The target was a DUF6455 domain-containing protein from Rubellimicrobium.

Here is its sequence: MTLSERLDAWRERRELRREFARVTSDEIDDYGLSYGEFRALALMPTEQLARMDEMARINGLDPARLDRDRALRIAAALTCTRCREQGRCREALDGGALAPETGFCPNVETYRMLAAE

And here is the starting minibinder: SMSDSLTILYMIMALRIIRRFEENGKLTDAQRKFAKKILRFAAENPELLTDKNKEYVEKLRRVLAA

Predicted starting complex, target first:
Amino acid sequence: MTLSERLDAWRERRELRREFARVTSDEIDDYGLSYGEFRALALMPTEQLARMDEMARINGLDPARLDRDRALRIAAALTCTRCREQGRCREALDGGALAPETGFCPNVETYRMLAAE
Amino acid sequence: SMSDSLTILYMIMALRIIRRFEENGKLTDAQRKFAKKILRFAAENPELLTDKNKEYVEKLRRVLAA
Repeated sequence: MTLSERLDAWRERRELRREFARVTSDEIDDYGLSYGEFRALALMPTEQLARMDEMARINGLDPARLDRDRALRIAAALTCTRCREQGRCREALDGGALAPETGFCPNVETYRMLAAE
Repeated sequence: SMSDSLTILYMIMALRIIRRFEENGKLTDAQRKFAKKILRFAAENPELLTDKNKEYVEKLRRVLAA
């Protein structure tokens, strides 16, 4: 990875953290987020966000639809931060997994419902 | 915990499904299937529900039965 690519990755990660870090106190109360949950969202690695988007795509959901619904984006991301299958997720995506092979993901049924809605 | 995060996700999805029913007078097959999943989760995990969330679950149950 070149220096330019490292700087771009750092800028992207910072912007995403800023976006999640701007969860208001009203949203925290409305969703029932603990401080730890809020922090996990703010510090979510760029690679994990990219895997979340790819899992949505594999399951028929354009990730941009999650961006249009902030509450849904936050909830799906929070679920991803608590997932114990991150290594399995990474390996499956690297191996070109298709939708039937993604059943381990706690968000998959949400993605499929939204895609078929 | 995973169960806590799923509770948040499922309540947001329940509100979405309720709103779609109020707008359209009906649910799609996908919405109906997911509503049943939410109701099962709520029945299996009643201790995870706030009083506010219990109201959403009850409303979702009425929508599904309609």

Every structure and binding outcome that follows came from computational prediction, and none was measured.

The first candidate was L9N, in the binder's first helix, and with it in place the binder was predicted to hold the target far more loosely. Leu9 had rested against the target's Ala75 and Thr110, whereas the asparagine variant could not be placed reliably. Asparagine is close to leucine in size, so the likely trouble was a polar amide where the target offered methyl groups. The starting design remained the incumbent.

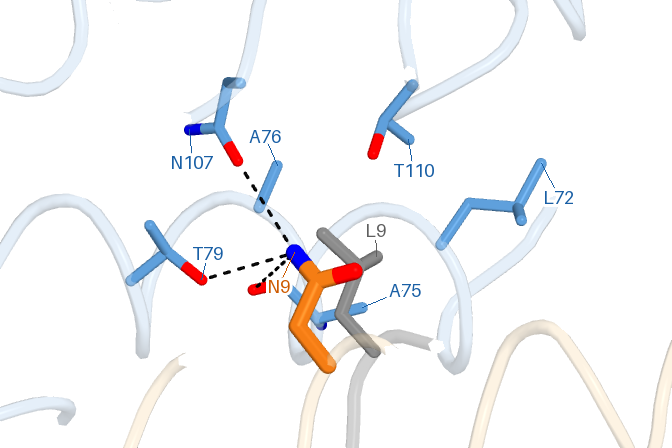
L9N, with the old side chain in gray, the new one in orange, and target residues including Ala75 and Thr110 in blue. Throughout, dashed lines are the polar contacts of just the one model drawn; the text counts only contacts that most of the models share.

For K37R, in the second helix, the predicted outcome against the incumbent was a large loss. Lys37 had lain along the target's Glu109 and formed a salt bridge with it. Arginine kept the contact but not the bridge, and the binder's Met2 slipped off the target's Thr79. The charge was unchanged, so perhaps the broad guanidinium group had the less suitable shape. Lysine stayed.

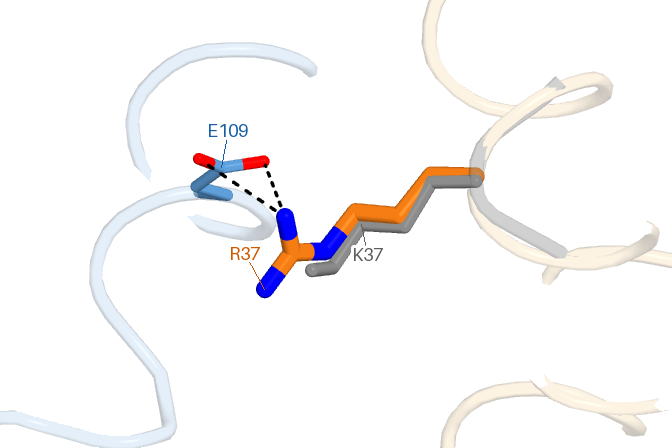
K37R beside the target's Glu109.

The complex with I17V, back in the first helix, was computed to bind less tightly than the incumbent. Ile17 had leaned on the target's Met113, and valine, a carbon smaller, hardly reached it. The binder's Met2 also left the target's Thr79, and its Gln31 lost a hydrogen bond to the target's Glu117. Thinner hydrophobic packing was a plausible cause, and the mutation was dropped.

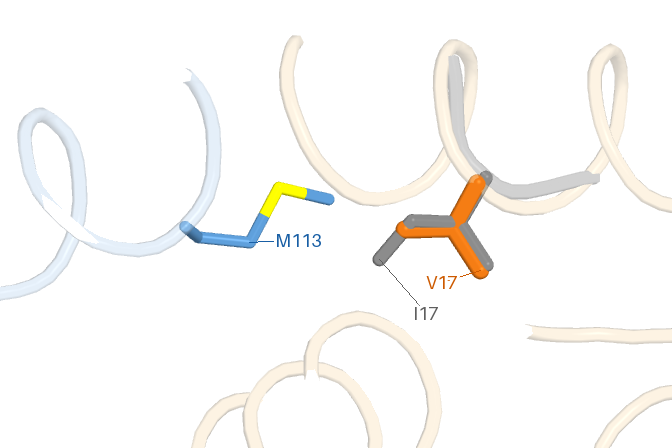
I17V beside the target's Met113.

For the L6E candidate, the modelled interface bound far worse. Leu6, in the first helix, had only grazed the target's Thr79 and Pro106, yet with glutamate no dependable arrangement of the complex emerged. Such light contacts did not explain so large a loss, although a charge may have been costly to shield from water there. Leucine was kept.

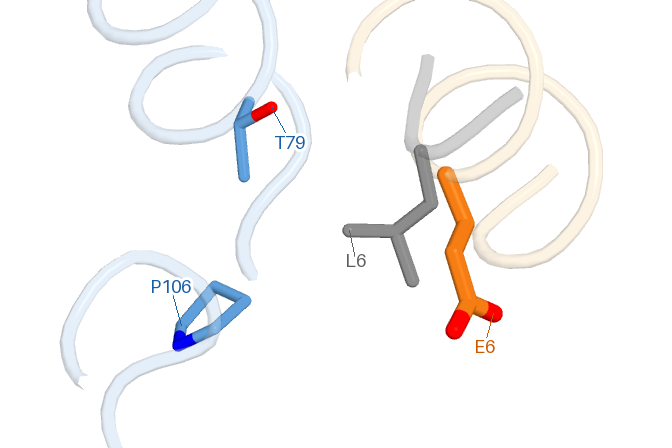
L6E with the target's Thr79 and Pro106.

Owing to S5L, one position earlier, the complex was predicted to weaken sharply. The binder's small Ser5 had nestled against the target's Leu78 and Thr79, and the leucine variant found no convincing way to dock. A neighbouring leucine on the target might seem to invite a hydrophobic partner, but there was probably too little room for one. The incumbent stood.

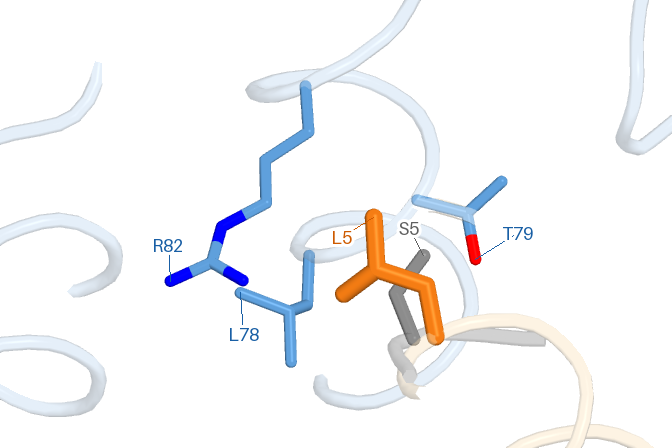
S5L with the target's Leu78, Thr79 and Arg82.

When the binder took on A30K, its expected engagement with the target was severely impaired. Ala30, in the second helix, had touched the target's Ala116, and with lysine the binder's placement became uncertain. A long, charged side chain may not have fitted where a methyl group had sufficed. Alanine remained.

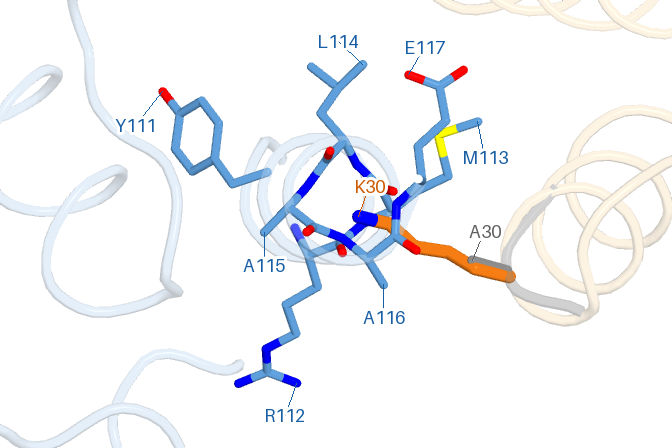
A30K laid onto the earlier design's pose, alongside the target's Tyr111 through Glu117.

Once K52E was introduced in the third helix, the binder was predicted to bind about as before. Lys52 had merely brushed the target's Asp30, and glutamate made no lasting contact. The tolerance of a charge reversal suggested that this pairing contributed little. The binder's Met2 again lost touch with the target's Thr79, here without evident cost. The mutation was not carried forward.

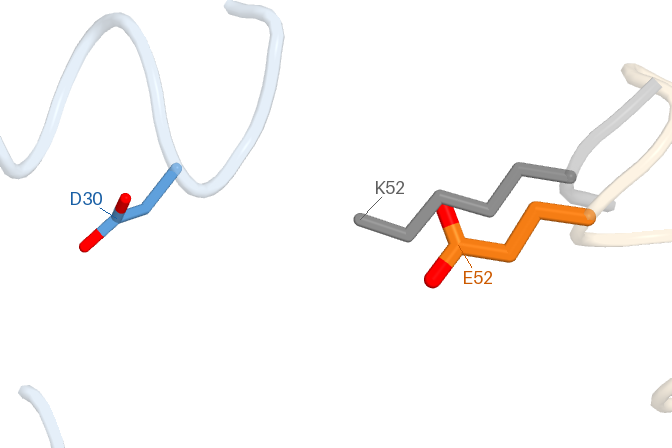
K52E with the target's Asp30.

For K52W, at the same position, the computed outcome relative to the incumbent was a large loss. In place of lysine's glancing contact with the target's Asp30, there was now no trustworthy structure of the complex. The contacts offered no explanation, though the bulky indole ring might have disturbed how the binder's helices sat together. Lys52 was retained.

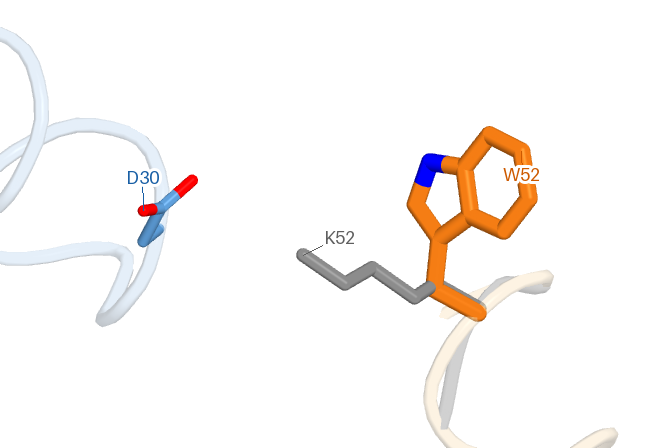
K52W laid onto the earlier design's pose, with the target's Asp30.

The complex with M2L, near the start of the first helix, was predicted to bind more tightly than the incumbent. Met2 had stretched across the target's Thr79, Arg82, Cys83 and Pro106, while leucine kept only Arg82 and Pro106. So the gain did not come from reaching more of the target. Leucine is less flexible than methionine and may have given up less freedom on binding. This candidate became the incumbent.

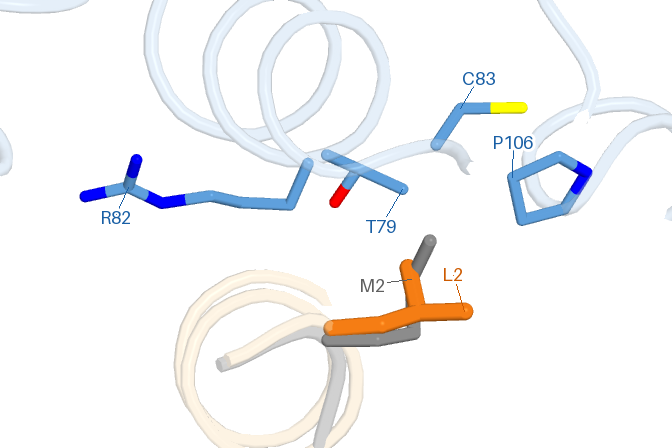
M2L among the target's Thr79, Arg82, Cys83 and Pro106.

For Y10H, made on that new background, the modelled interface bound much the same. Tyr10, in the first helix, had only skimmed the target's Thr110, and the smaller histidine had no consistent partner on the target. The position appeared to be peripheral, and the incumbent kept its tyrosine.

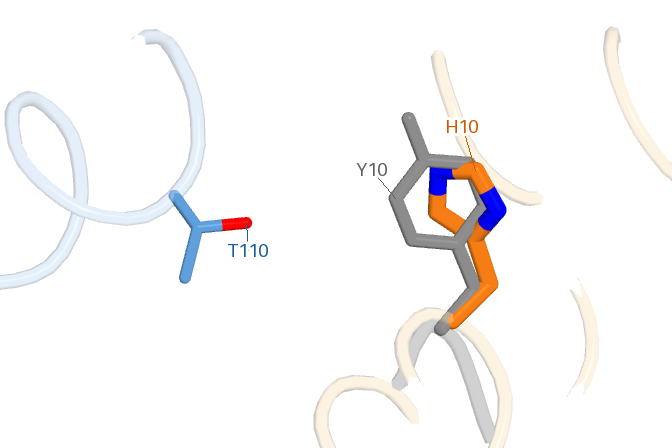
Y10H with the target's Thr110.

With F34Y, in the second helix, the complex was predicted to stay about as strong as before. Both rings lay against the target's Glu109, Thr110 and Met113. The tyrosine added a hydrogen bond to Thr110, while the binder's Ala30 came away from the target's Ala116. A new hydrogen bond often just replaces one made with water, which may be why nothing was gained. Phenylalanine stayed.

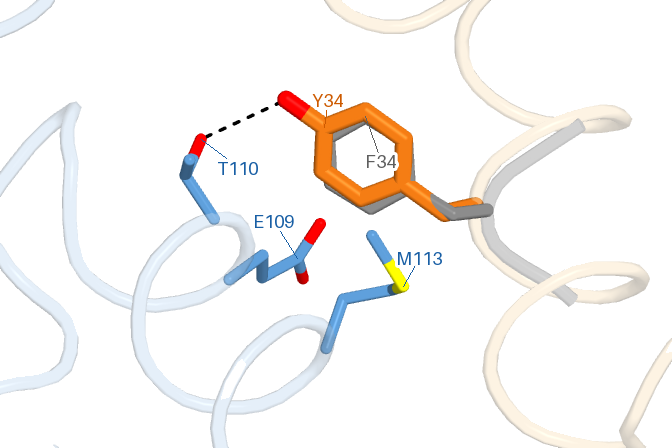
F34Y with the target's Glu109, Thr110 and Met113.

When the binder took on I8R, in the first helix, its expected engagement with the target was enhanced. Ile8 had made only faint contact with the target's Tyr31, Leu33, Glu37, Ala75 and Leu78. Arginine formed a salt bridge with Glu37, hydrogen-bonded to the backbone of the target's loop at Tyr31 and Gly32, and settled against Ala75. Its length and charged tip apparently reached polar groups that isoleucine could not use. The gain came even though the binder's Ala30 and Gln31 loosened from the target's Ala116 and Glu117, respectively. The incumbent now carried both M2L and I8R.

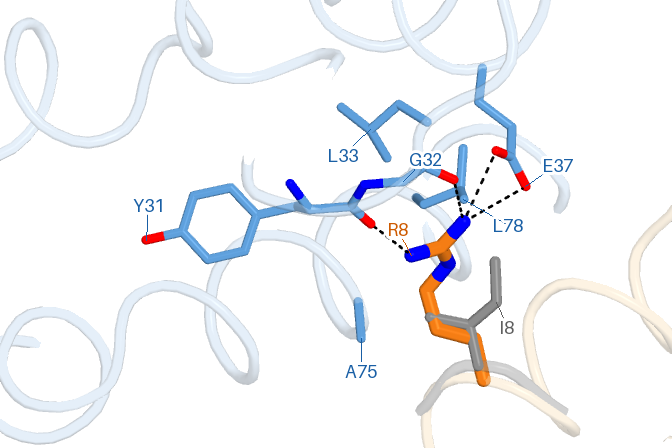
I8R with the target's Tyr31, Gly32, Leu33, Glu37, Ala75 and Leu78.

Once S5M was added, the binder was predicted to hold the target far more loosely. In this incumbent, Ser5 touched the target's Leu78 and Thr79 and also hydrogen-bonded to Thr79. Methionine lost that bond while extending its reach to the target's Glu37 and Arg82, and the binder's Arg8 picked up contact with Leu78. As with leucine, the extra bulk probably crowded a close approach between helices. Serine was kept.

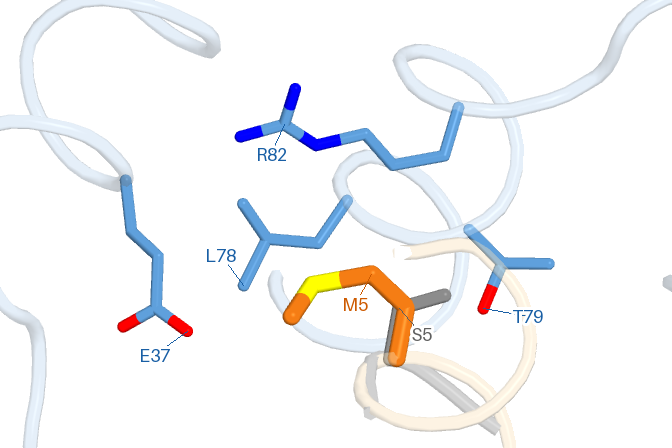
S5M with the target's Glu37, Leu78, Thr79 and Arg82.

For Q31L, in the second helix, the predicted result against the incumbent was a heavy loss. By now Gln31 was only lightly touching the target's Met113 and Glu117. Leucine sat more firmly on Met113, and the binder's Arg16 moved away from the like charge of the target's Arg65. Both changes looked helpful, so the contacts did not account for the result. The mutation was set aside.

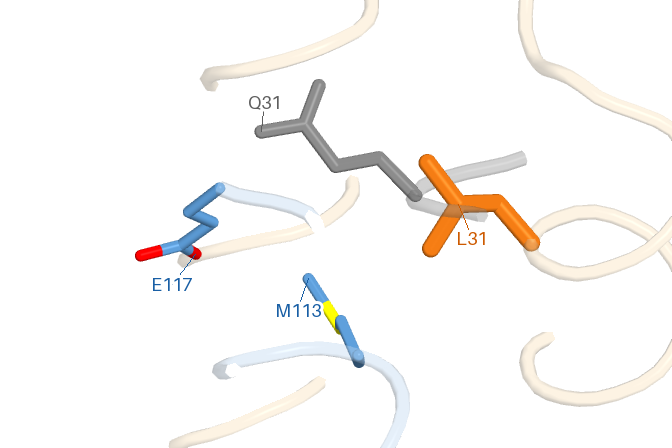
Q31L with the target's Met113 and Glu117.

The complex with L6F was computed to bind less tightly than the incumbent, in which Leu6 now rested on the target's Thr79. Phenylalanine lay on the target's Pro106 instead, and the binder's Leu2 lost its own contact with that proline. The binder's Ser5 switched to bonding Thr79 through its backbone. Farther off, its Ala30 and Gln31 regained earlier contacts, while its Lys37 no longer lay against the target's Glu109. The larger ring seemed to have shifted the binder at a net cost, and leucine stayed.

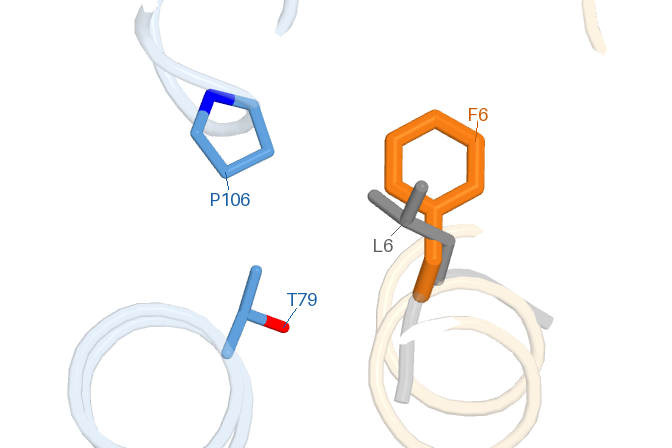
L6F with the target's Thr79 and Pro106.

For the I17M candidate, the modelled interface bound worse. Methionine did not maintain isoleucine's contact with the target's Met113, and the binder's Phe34 lifted off the target's Thr110. The binder's Arg8 gained the target's Leu78, and its Arg16 drew away from the target's Arg65, evidently without compensating. Taken with valine, this suggested that isoleucine's particular size and shape mattered more than hydrophobicity alone. The incumbent was unchanged.

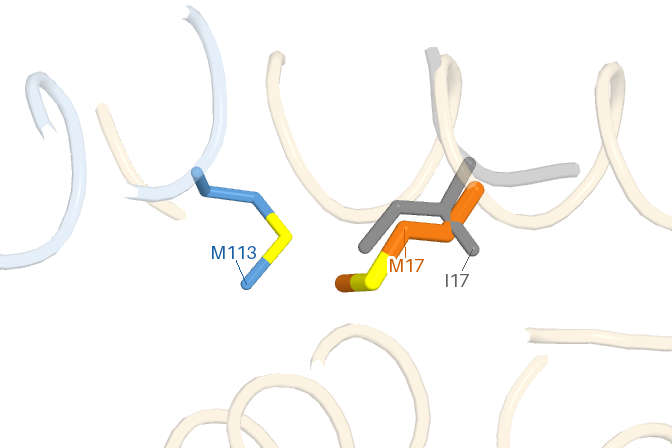
I17M with the target's Met113.

Owing to S5N, the predicted complex weakened greatly. Asparagine still touched the target's Leu78 and Thr79, but traded serine's hydrogen bond to Thr79 for one to the Leu78 backbone, and the binder's Arg8 again met Leu78. A polar replacement had thus fared poorly, like the hydrophobic ones. All were larger than serine, making size the simplest explanation, and Ser5 remained.

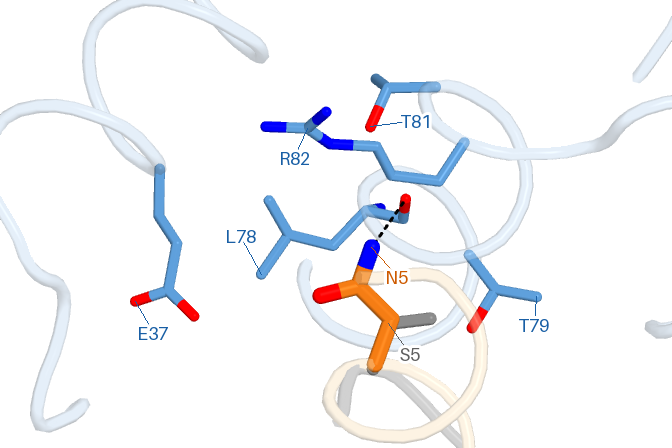
S5N with the target's Glu37, Leu78, Thr79, Thr81 and Arg82.

When the binder took on R16N, in the first helix, its expected engagement was badly impaired. Arg16 had formed salt bridges with the target's Asp69 and Glu117 and lain against Leu114, despite the nearby positive charge of the target's Arg65. Asparagine escaped that repulsion but managed only a hydrogen bond to Asp69. The bridges and packing were apparently worth much more than the repulsion cost, and arginine was retained.

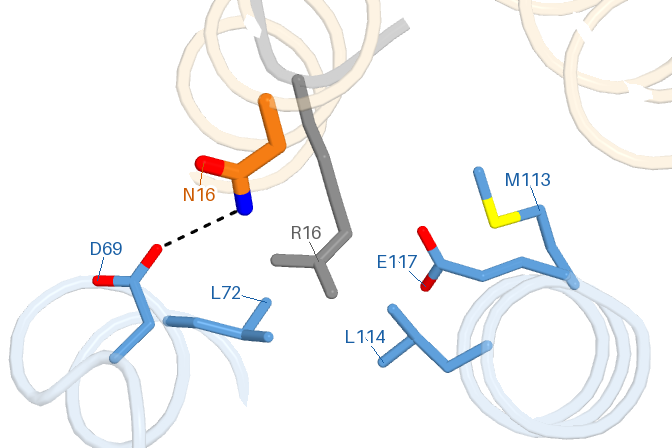
R16N with target residues including Asp69, Leu114 and Glu117.

Once L9S was introduced, the binder was predicted to bind far more loosely. Leucine's close fit against the target's Ala75 and Thr110 gave way to slight contact with those residues and Leu72. The binder's Arg8 also lost its contact with Ala75, and its Ile17 left the target's Met113. As with asparagine, a polar residue seemed unable to replace this hydrophobic anchor, and the mutation was discarded.

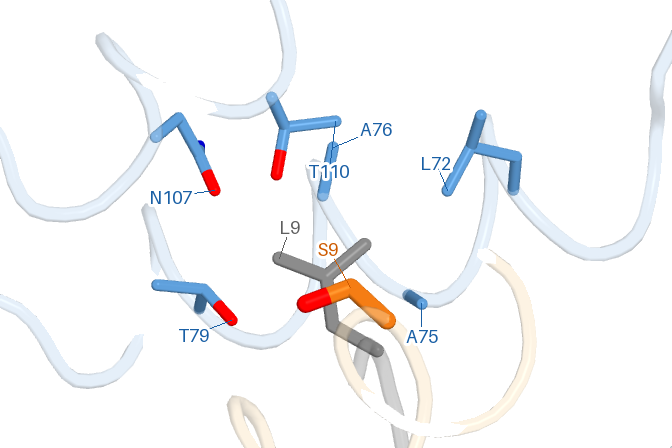
L9S with target residues including Leu72, Ala75 and Thr110.

The best design overall therefore carried M2L and I8R. Its interface was modelled with confidence, and it was predicted to bind far better than the starting design.

Here is its sequence: SLSDSLTRLYMIMALRIIRRFEENGKLTDAQRKFAKKILRFAAENPELLTDKNKEYVEKLRRVLAA

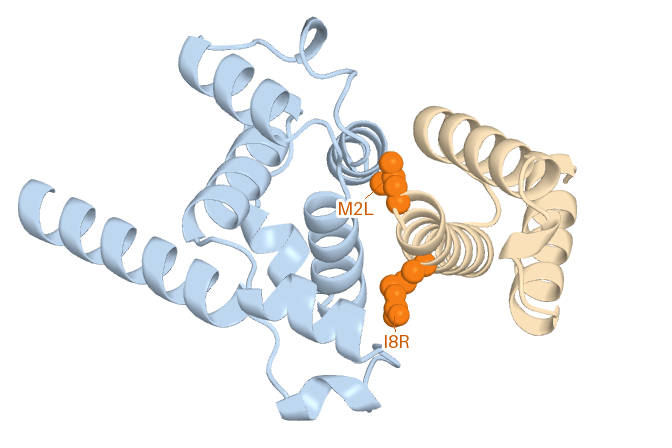
The whole final complex, with the target in pale blue, the binder in pale orange, and the M2L and I8R side chains as orange spheres.

So what did this target want from a binder? The predictions favored a hydrophobic strip along the first helix, with leucine at position 9 against the target's Ala75 and Thr110, and isoleucine at 17 against Met113. The binder's Ile12 and Met13 continued that strip around the target's Leu72, though neither was varied. Near the start of the helix, leucine was preferred at positions 2 and 6, and a small serine at 5. In the second helix, either phenylalanine or tyrosine served at 34.

Around that strip, the predictions favored positive side chains facing the target's acids: the binder's Arg8 for Glu37 and the neighbouring loop backbone, its Arg16 for Asp69 and Glu117, and its Lys37 for Glu109. Its Arg20 also paired with Glu117 but went untested.

They argued against more bulk at position 5, polar residues at 9, glutamate or phenylalanine at 6, asparagine at 16, lysine at 30, leucine at 31 and tryptophan at 52. Even conservative exchanges at 17 and 37 were costly. On this surface, predicted binding seemed to depend more on how well each side chain fitted than on how much of the target it touched.